# A nanobody against a Rieske-type ferredoxin subunit

The target is the nitrite reductase/ring-hydroxylating ferredoxin subunit of Krasilnikovia cinnamomea, possibly just one domain of it.

Target sequence: MLGACSDGDLDADPTETAPSVTDPPAPVATSERPPTPLTTTDEVPVGGGVVVADVLVVQPTAGRFHAFSAVCPHQGGPVRPPINGMMTCSWHNSRFRDGDGTLLSGPARTGLRRIPLRIDGKKILMP

Starting nanobody, numbered sequentially along its chain: EVQLVESGGGLVQAGGSLRLSCVASGINLGLSLMAWYRQPPGNERDWVATIGIFSTIYADSVKGRFTVSRDNAKNTLYLQMNSLEPEDTATYYCWDRDRDIWGQGTLVTVSS

Folding the sequences together gives this model.
């Protein structure tokens, strides 16, 4: 039983979820690290995304937001926003699924690194 | 050990310009997600800009006036501040977001 694997816990869905049983209760103090502004929900197309700094923010379906490193794990090339559910690196055409960043094809050997999001009203932030 | 050291602050008249520097040691600055923040006297720290590998994002209050750049050979992050206003008076900090490490800050005072 692999109960410690929660693949979807980095989704920026505006729905809050309870921590898993294996997480220790953290103190409620939340802000030693300031959240980093990225973009707004209005600026991220449904079925698409935007690249902000080195972060690719996507909305595969309306109201569901995810973020990934826009740095391709192959050789550091820029990964473009998704078209038809696929994010593509412009250097060597590695392809990744927009919903979870998993590798679909190409010379990369891993998927894209997930980046946590926080959605605060219409603001999309890295916590 | 990782250190960030800001410099270049000072007193400047409104409409003037300053360039701040943040020299990093112990990290490769060019691979880090870096930011500038500022803390006006008596106020909370405000986000100014974030620089990533592919682009830079700016707070609305500084867009068009401030520019972030980096010099990888000198392992240095810059903040070029033009058209300064008294409201830009603050202590300016650079921040390595990935490691959550701050510099000690450099004071900018803009007089009217």
């Amino acid at each position: 039983m692999l109960g410690a694997c929660s693949d979807g816990d980095l989704d920026a869905d505006p729905t809050e979820t309870a921590p898993s049983v294996t997480d220790p209760p953290a103190p409620v103090a939340t802000s030693e690290r300031p959240p980093t502004p990225l973009t707004t929900t209005d600026e991220v197309p449904v079925g698409g995304g935007v690249v902000v700094a080195d972060v690719l923010v996507v909305q595969p379906t309306a109201g569901r937001f995810h973020a990934f490193s826009a740095v391709c794990p192959h050789q550091g090339g820029p990964v473009r926003p998704p078209i038809n559910g696929m994010m593509t690196c412009s250097w060597h055409n590695s392809r990744f699924r927009d919903g979870d960043g998993t590798l679909l094809s190409g010379p990369a050997r891993t998927g894209l690194r997930r980046i946590p999001l926080r959605i605060d009203g219409k603001k999309i932030l890295m916590p | 050990e990782v250190q960030l050291v800001e410099s270049g602050g000072g007193l400047v008249q409104a409409g003037g310009s300053l360039r701040l520097s943040c020299v990093a040691s112990g990290i490769n600055l060019g691979l880090s997600l870096m930011a500038w923040y500022r803390q006006p006297p008596g106020n909370e720290r405000d986000w100014v800009a974030t620089i990533g590998i592919f682009s830079t994002i700016y707070a609305d209050s500084v867009k068009g006036r401030f520019t972030v750049s980096r010099d990888n050979a000198k392992n240095t992050l810059y903040l070029q501040m033009n058209s300064l206003e008294p409201e830009d008076t603050a202590t300016y900090y650079c921040w390595d977001r990935d490691r959550d490490i701050w510099g000690q800050g450099t004071l900018v005072t803009v007089s009217s």

All the structures and binding effects we will discuss are computed predictions, not laboratory measurements.

## Around the binder's three loops

We begin in the binder's CDR2, with Ser55 to Arg. Predicted affinity falls sharply. In the starting design, our template, this serine hydrogen-bonds to the backbone of target Ala53. A long, charged arginine may be hard to fit there, but the variant has no reliable pose from which to read a cause.

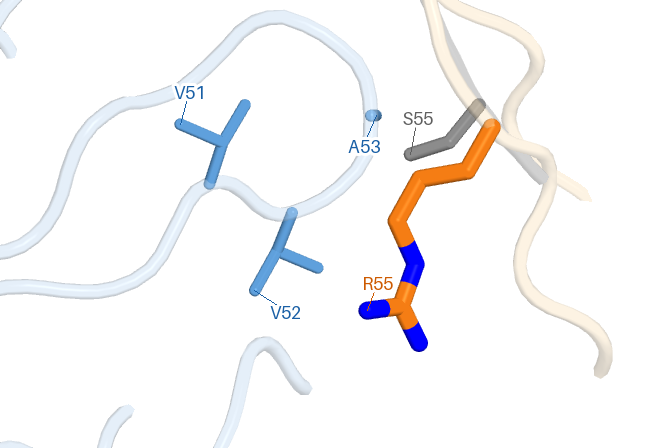
Ser55 to Arg beside target Val51, Val52 and Ala53, with the old side chain gray, the new one orange and target residues blue. These views use one predicted model apiece and draw its polar contacts as dashes; the description keeps to bonds found in a majority of the models.

Now combine Ser55 to Arg with two CDR3 mutations, Trp95 to Phe and Arg97 to Ala. Together they are predicted to diminish binding greatly. In the template, Trp95 rests on target Arg33 and Pro34, while Arg97 reaches target Arg33, Thr36, Met126 and Pro127. The variant's pose is again uncertain, and since Arg55 alone has that effect, we cannot judge the other two mutations.

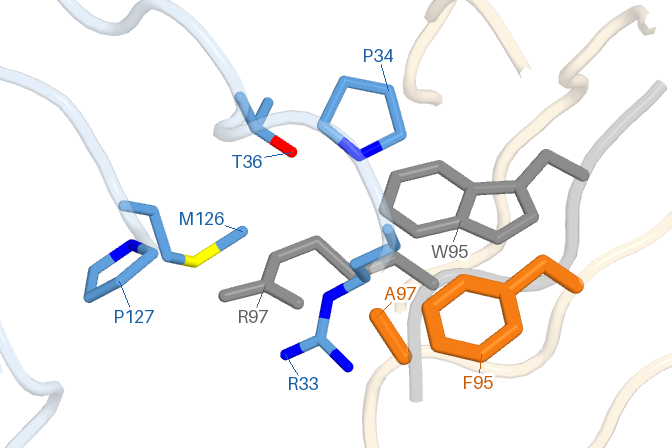
Arg97 to Ala and Trp95 to Phe, near target Arg33, Pro34, Thr36, Met126 and Pro127.

In CDR1, we take Leu33 to His, and predicted affinity falls. The leucine lies against target Met126, whereas the histidine meets target Asp54 and hydrogen-bonds to it. The pose shifts, and the binder's Tyr37 and Thr50 give up their contacts with target Pro35 and Thr36. A new polar bond apparently does not repay the lost hydrophobic contact and the rearrangement.

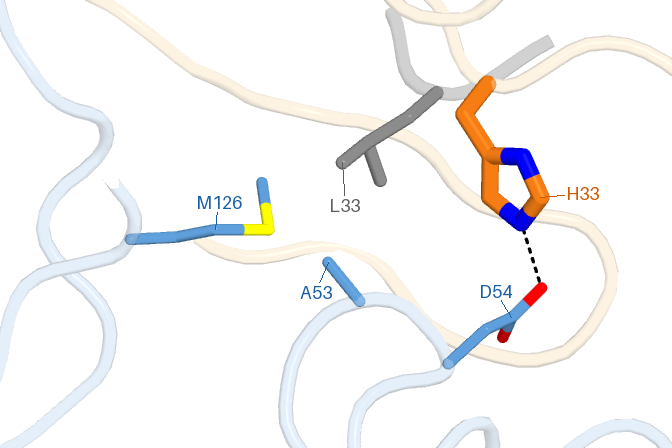
Leu33 to His, with target Ala53, Asp54 and Met126.

The next variant carries Leu31 to Phe, Phe54 to Tyr and Thr56 to Ala. Predicted affinity rises substantially, and this becomes the template. Leu31 has no stable partner, but Phe31 reaches target Val71 and Gly76. Tyr54 stays against target Pro78, adds Gly77 and hydrogen-bonds to the backbone of Gly76, while its own backbone bonds to target Asp54. Position 56 makes no lasting contact either way. This variant alone cannot divide the credit.

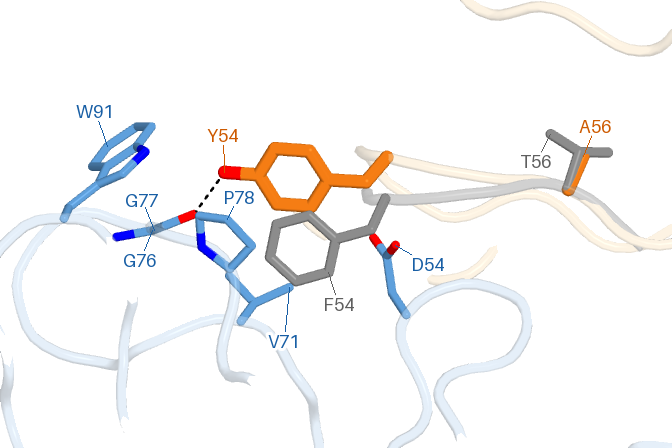
Phe54 to Tyr and Thr56 to Ala near target Asp54, Val71, Gly76, Gly77, Pro78 and Trp91, with the old binder laid onto the new pose.

What happens if we return just Tyr54 to Phe? That is predicted to diminish binding. Without the hydroxyl, the bond to target Gly76 disappears and the ring settles back against target Ala70 and Val71. The binder's Phe31 also loses touch with Val71. So the hydroxyl seems both to anchor the ring and to leave room for its aromatic neighbour.

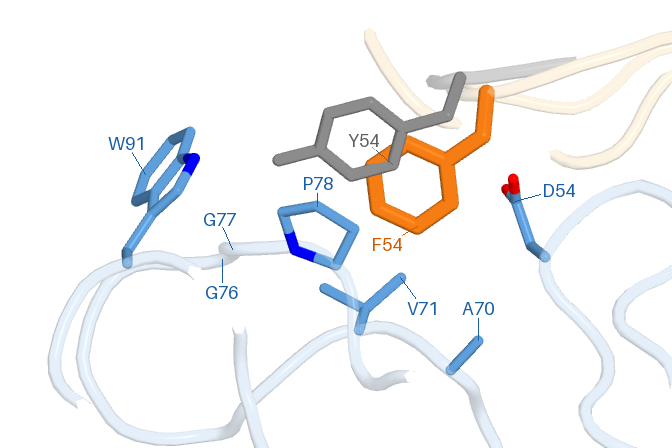
Tyr54 to Phe among target Asp54, Ala70, Val71, Gly76, Gly77, Pro78 and Trp91.

## Binder position 97 and the flanks of CDR2

With Arg97 to Thr, predicted affinity falls. The arginine sits near target Arg33, positive beside positive, so you might expect its removal to help. Indeed, the binder's Asp100 now forms a salt bridge with Arg33. But threonine keeps only the contact with target Met126 and loses the hydrogen bond to the backbone of target Pro127. That lost reach probably outweighs the relief from repulsion.

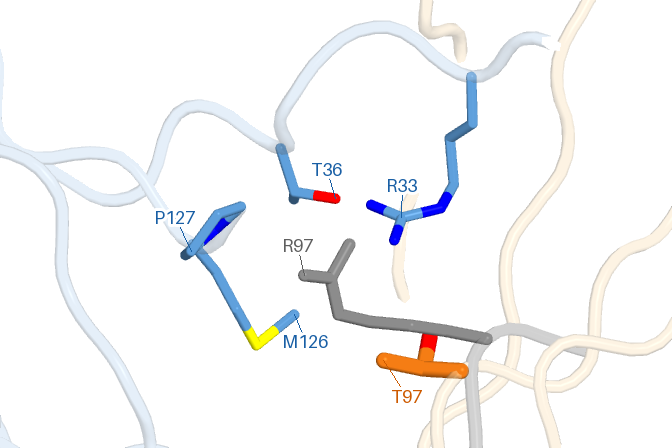
Arg97 to Thr, with target Arg33, Thr36, Met126 and Pro127.

Back in CDR2, we pair Ile53 to Val with Ile57 to Ser. The pair is predicted to boost binding, and we carry both forward. Val53 keeps the backbone bond to target Asp54. Ile57 presses against target Leu38, Val52 and Ala53, which serine only grazes. Meanwhile the binder's Thr50 meets target Ala53, and Ser55 gains a backbone bond to target Asp54. Less bulk may let the loop sit closer.

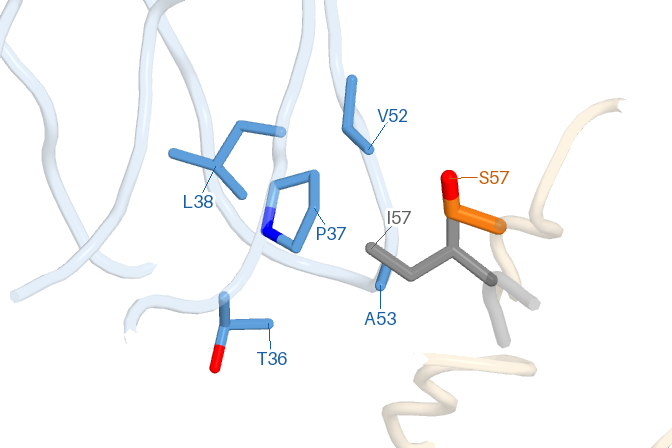
Ile57 to Ser beside target Thr36, Pro37, Leu38, Val52 and Ala53.

Next come two tyrosines, Ile51 to Tyr and Arg97 to Tyr. Predicted affinity falls. Position 51 goes from brushing target Ala53 to having no stable contact. Tyr97 still lies on target Met126 but lacks the arginine's hydrogen bonds to target Arg33, Thr36 and Pro127. The binder's Trp95 also leaves target Pro34. The losses around position 97 are a plausible cause, though either mutation could contribute.

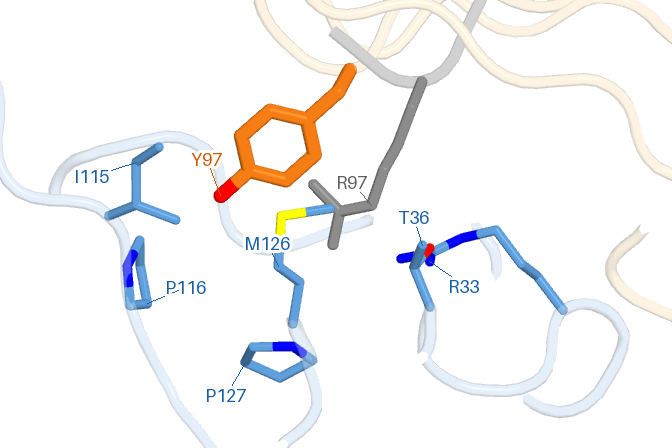
Arg97 to Tyr, with target Arg33, Thr36, Ile115, Pro116, Met126 and Pro127.

Taking Val53 to Ile on its own leaves predicted affinity essentially unchanged, so we keep valine. Both residues bond to target Asp54 through their backbone, which needs no particular side chain. This suggests that the earlier paired gain comes mainly from Ser57.

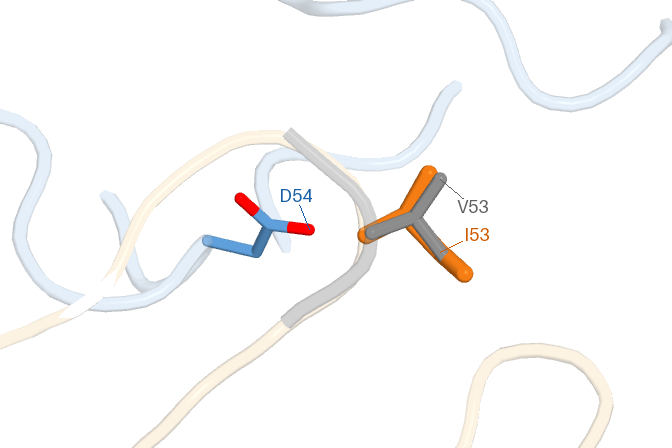
Val53 to Ile next to target Asp54.

## The region around target Val71

For Phe31 to Ile, predicted affinity falls steeply. The phenyl ring covers target Val71 and Gly76, while isoleucine finds no lasting partner. Further away, the binder's Tyr37 and Trp95 lose contacts with target Pro35 and Pro34. The starting leucine also fails to engage here, so hydrophobicity alone seems insufficient. The site appears to need the ring's reach and flat face.

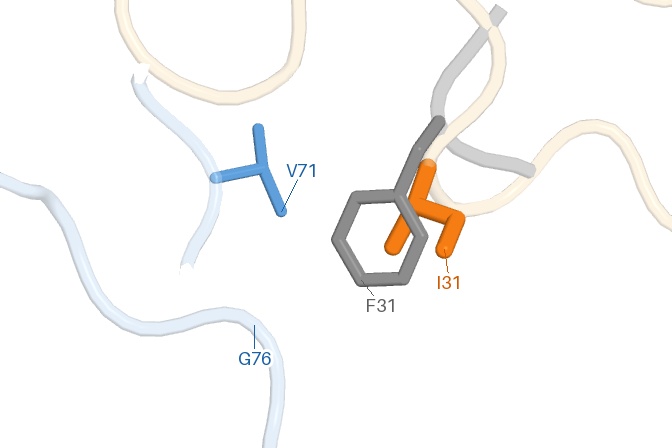
Phe31 to Ile, with target Val71 and Gly76.

We then try Gly52 to Met together with Val53 to Ile. This is predicted to diminish binding severely, and no dependable pose emerges. Since Ile53 alone is neutral, suspicion falls on the methionine. Gly52 just skims target Ala53 and Asp54, and a side chain there may crowd the target or distort the binder's loop.

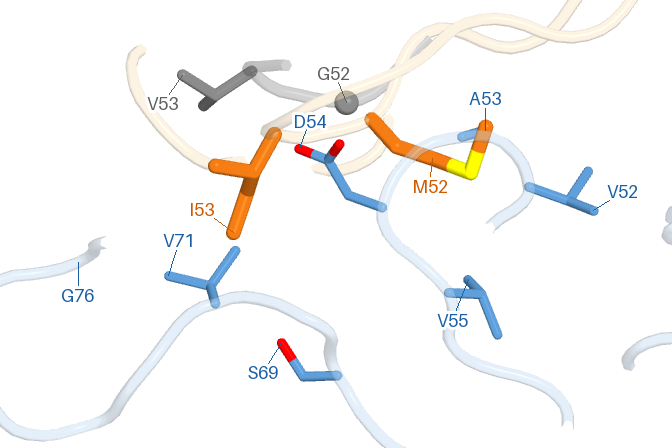
Gly52 to Met and Val53 to Ile, laid onto the template's pose near target Val52, Ala53, Asp54, Val55, Ser69, Val71 and Gly76.

Another variant joins Gly52 to Tyr with Tyr54 to Lys. Here too, predicted affinity falls a long way, without a trustworthy pose. Crowding at position 52 would fit, but lysine also removes the ring that lies along target Gly76, Gly77 and Pro78. We cannot separate the two effects.

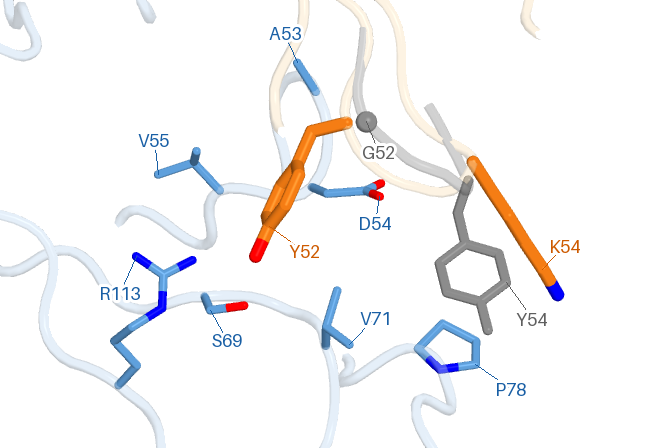
Tyr54 to Lys and Gly52 to Tyr, laid onto the template's pose near target Ala53, Asp54, Val55, Ser69, Val71, Pro78 and Arg113.

## CDR3 and the target's C-terminal stretch

Now we take Arg97 to Trp. Predicted affinity rises, and this variant becomes the template. Tryptophan gives up the hydrogen bonds to target Thr36 and Pro127, but keeps the backbone bond to target Arg33 and spreads across target Arg33, Ile115, Pro116 and Met126. The charge repulsion is gone too. Threonine and the tyrosine variant also remove that charge without benefit, so the indole's broad packing is the likelier explanation.

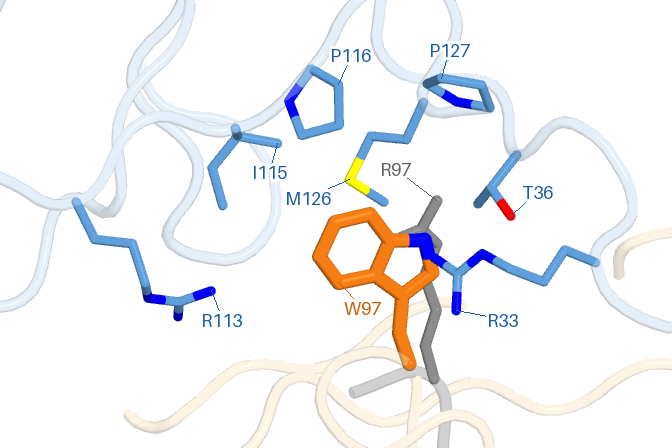
Arg97 to Trp among target Arg33, Thr36, Arg113, Ile115, Pro116, Met126 and Pro127.

One residue along, Asp98 to Pro is predicted to diminish binding greatly. The aspartate forms a salt bridge with target Arg113, which proline can only lean against. The pose shifts, Trp97 loses its backbone bond to target Arg33, and Trp95 leaves target Pro34. Both the missing charge and proline's rigid backbone could be responsible.

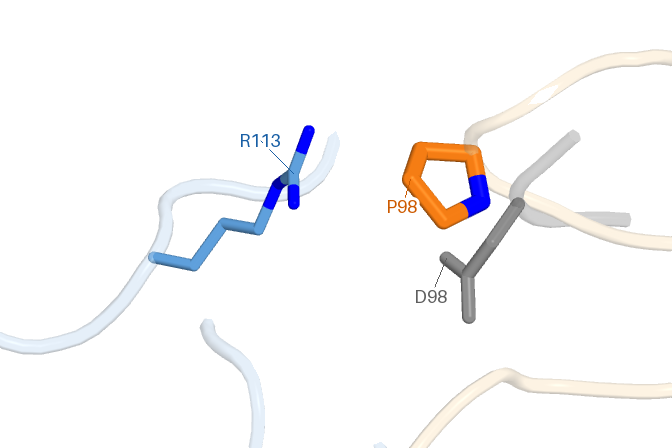
Asp98 to Pro beside target Arg113.

## CDR2 along target Val51 to Asp54

With Ser55 to Tyr, predicted affinity stays about level, and the template keeps its serine. Serine hydrogen-bonds to target Ala53 and Asp54. Tyrosine retains only the backbone bond to Asp54 but adds packing against target Val51, apparently an even trade. Bulk alone therefore seems a poor explanation for the arginine result, although that came on a different template.

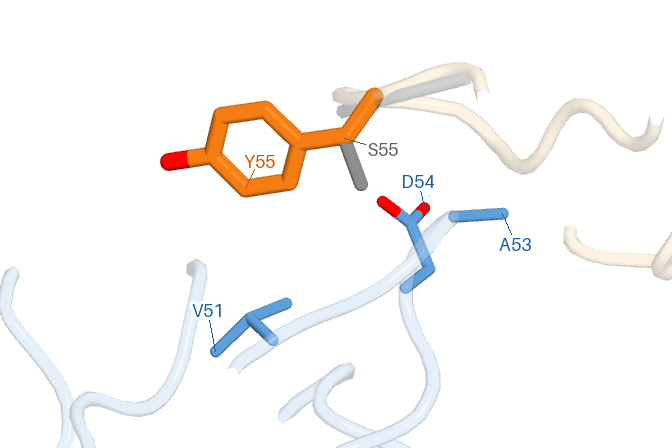
Ser55 to Tyr near target Val51, Ala53 and Asp54, with the old binder laid onto the new pose.

Consider now Tyr54 to Phe, Ser55 to Gly and Asp98 to Gly together. Predicted affinity falls markedly. Phe54 lacks the bond to target Gly76, Gly55 loses serine's bonds to target Ala53 and Asp54, and Gly98 drops the salt bridge to target Arg113. The pose also moves. We have seen Phe54 carry a cost by itself, but the share of each glycine is unknown.

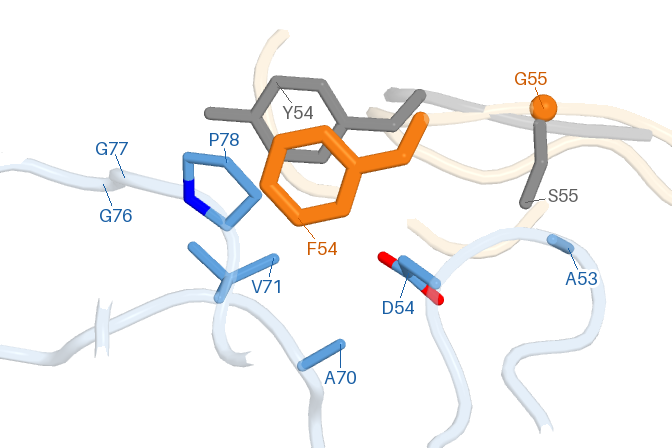
Tyr54 to Phe and Ser55 to Gly near target Ala53, Asp54, Ala70, Val71, Gly76, Gly77 and Pro78, with the old binder laid onto the new pose.

Pairing Ser57 to Ala with Trp97 to Arg is predicted to diminish binding. Alanine, like serine, only brushes target Val52 and Ala53. Arginine recovers its bonds to target Thr36 and Pro127, but abandons target Ile115 and Pro116 and restores the like charge beside target Arg33. The pose shifts, and the binder's Leu33 leaves target Val55. Undoing the tryptophan probably accounts for the decline, though alanine is not tested alone.

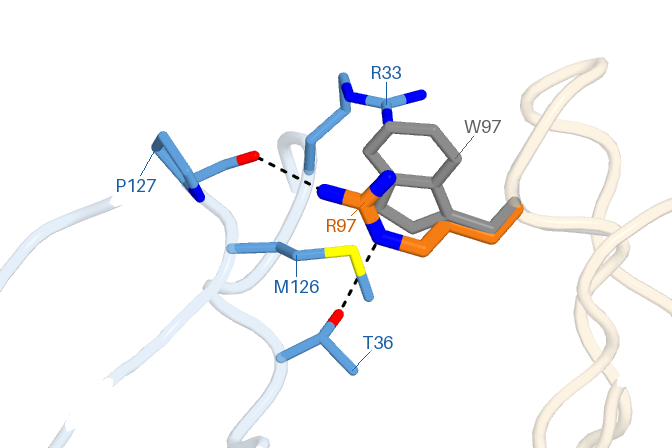
Trp97 to Arg near target Arg33, Thr36, Met126 and Pro127, with the old binder laid onto the new pose.

We turn to Thr50 to Ser, Ile51 to Phe and Ser57 to Asn. Predicted affinity falls sharply. Ser50 loses threonine's snug contact with target Ala53, and Phe51 remains marginal to the interface. Asn57 actually gains hydrogen bonds to the backbone of target Pro37 and Leu38, and touches target Val52. These contacts do not readily explain so large a decline, and no one mutation can be blamed.

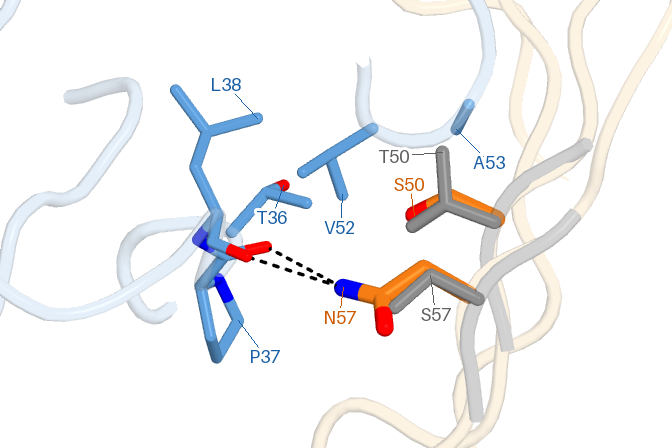
Ser57 to Asn and Thr50 to Ser, with target Thr36, Pro37, Leu38, Val52 and Ala53.

## What the target asks of a binder

The best design overall carries Leu31 to Phe, Ile53 to Val, Phe54 to Tyr, Thr56 to Ala, Ile57 to Ser and Arg97 to Trp. Its predicted affinity is far above the start's, and its interface is modelled with confidence.

Final sequence: EVQLVESGGGLVQAGGSLRLSCVASGINLGFSLMAWYRQPPGNERDWVATIGVYSASYADSVKGRFTVSRDNAKNTLYLQMNSLEPEDTATYYCWDWDRDIWGQGTLVTVSS

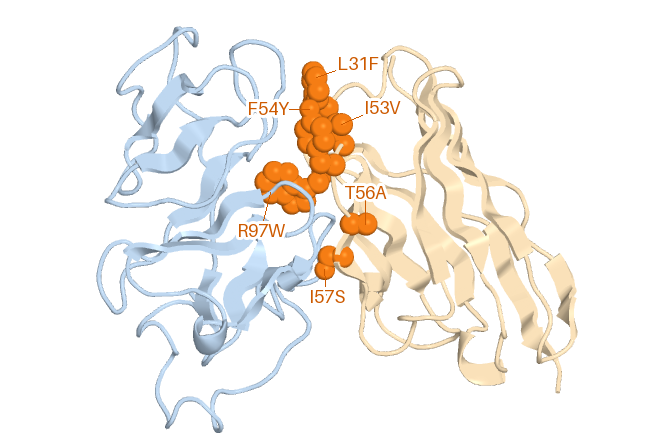
The whole final complex, with the target pale blue, the binder pale orange and side chains that differ from the start as orange spheres.

The predictions favor aromatic side chains at three binder positions. Phe31 covers target Val71 and Gly76. Tyr54 lies on target Gly77 and Pro78 and bonds to the Gly76 backbone. Trp97 spans target Arg33, Ile115, Pro116 and Met126.

Along target Ala53 and Asp54, they favor a close-fitting CDR2 that bonds through its backbone, with glycine at 52 and a small residue such as serine at 57. Position 53 accepts valine or isoleucine, and 55 accepts serine or tyrosine. They also favor keeping Leu33 against target Met126 and Asp98 opposite target Arg113. In the model, the binder's Tyr37, Trp47, Trp95 and Trp102 hold the target's proline-rich stretch from Pro34 to Pro37, and its Asp100 pairs with target Arg33, though none of these is varied alone.

The predictions argue against an aliphatic residue at binder position 31, histidine at 33, bulk at 52, losing the hydroxyl at 54, arginine at 55 and proline at 98. They also caution against trading a well-fitted nonpolar contact for an extra hydrogen bond.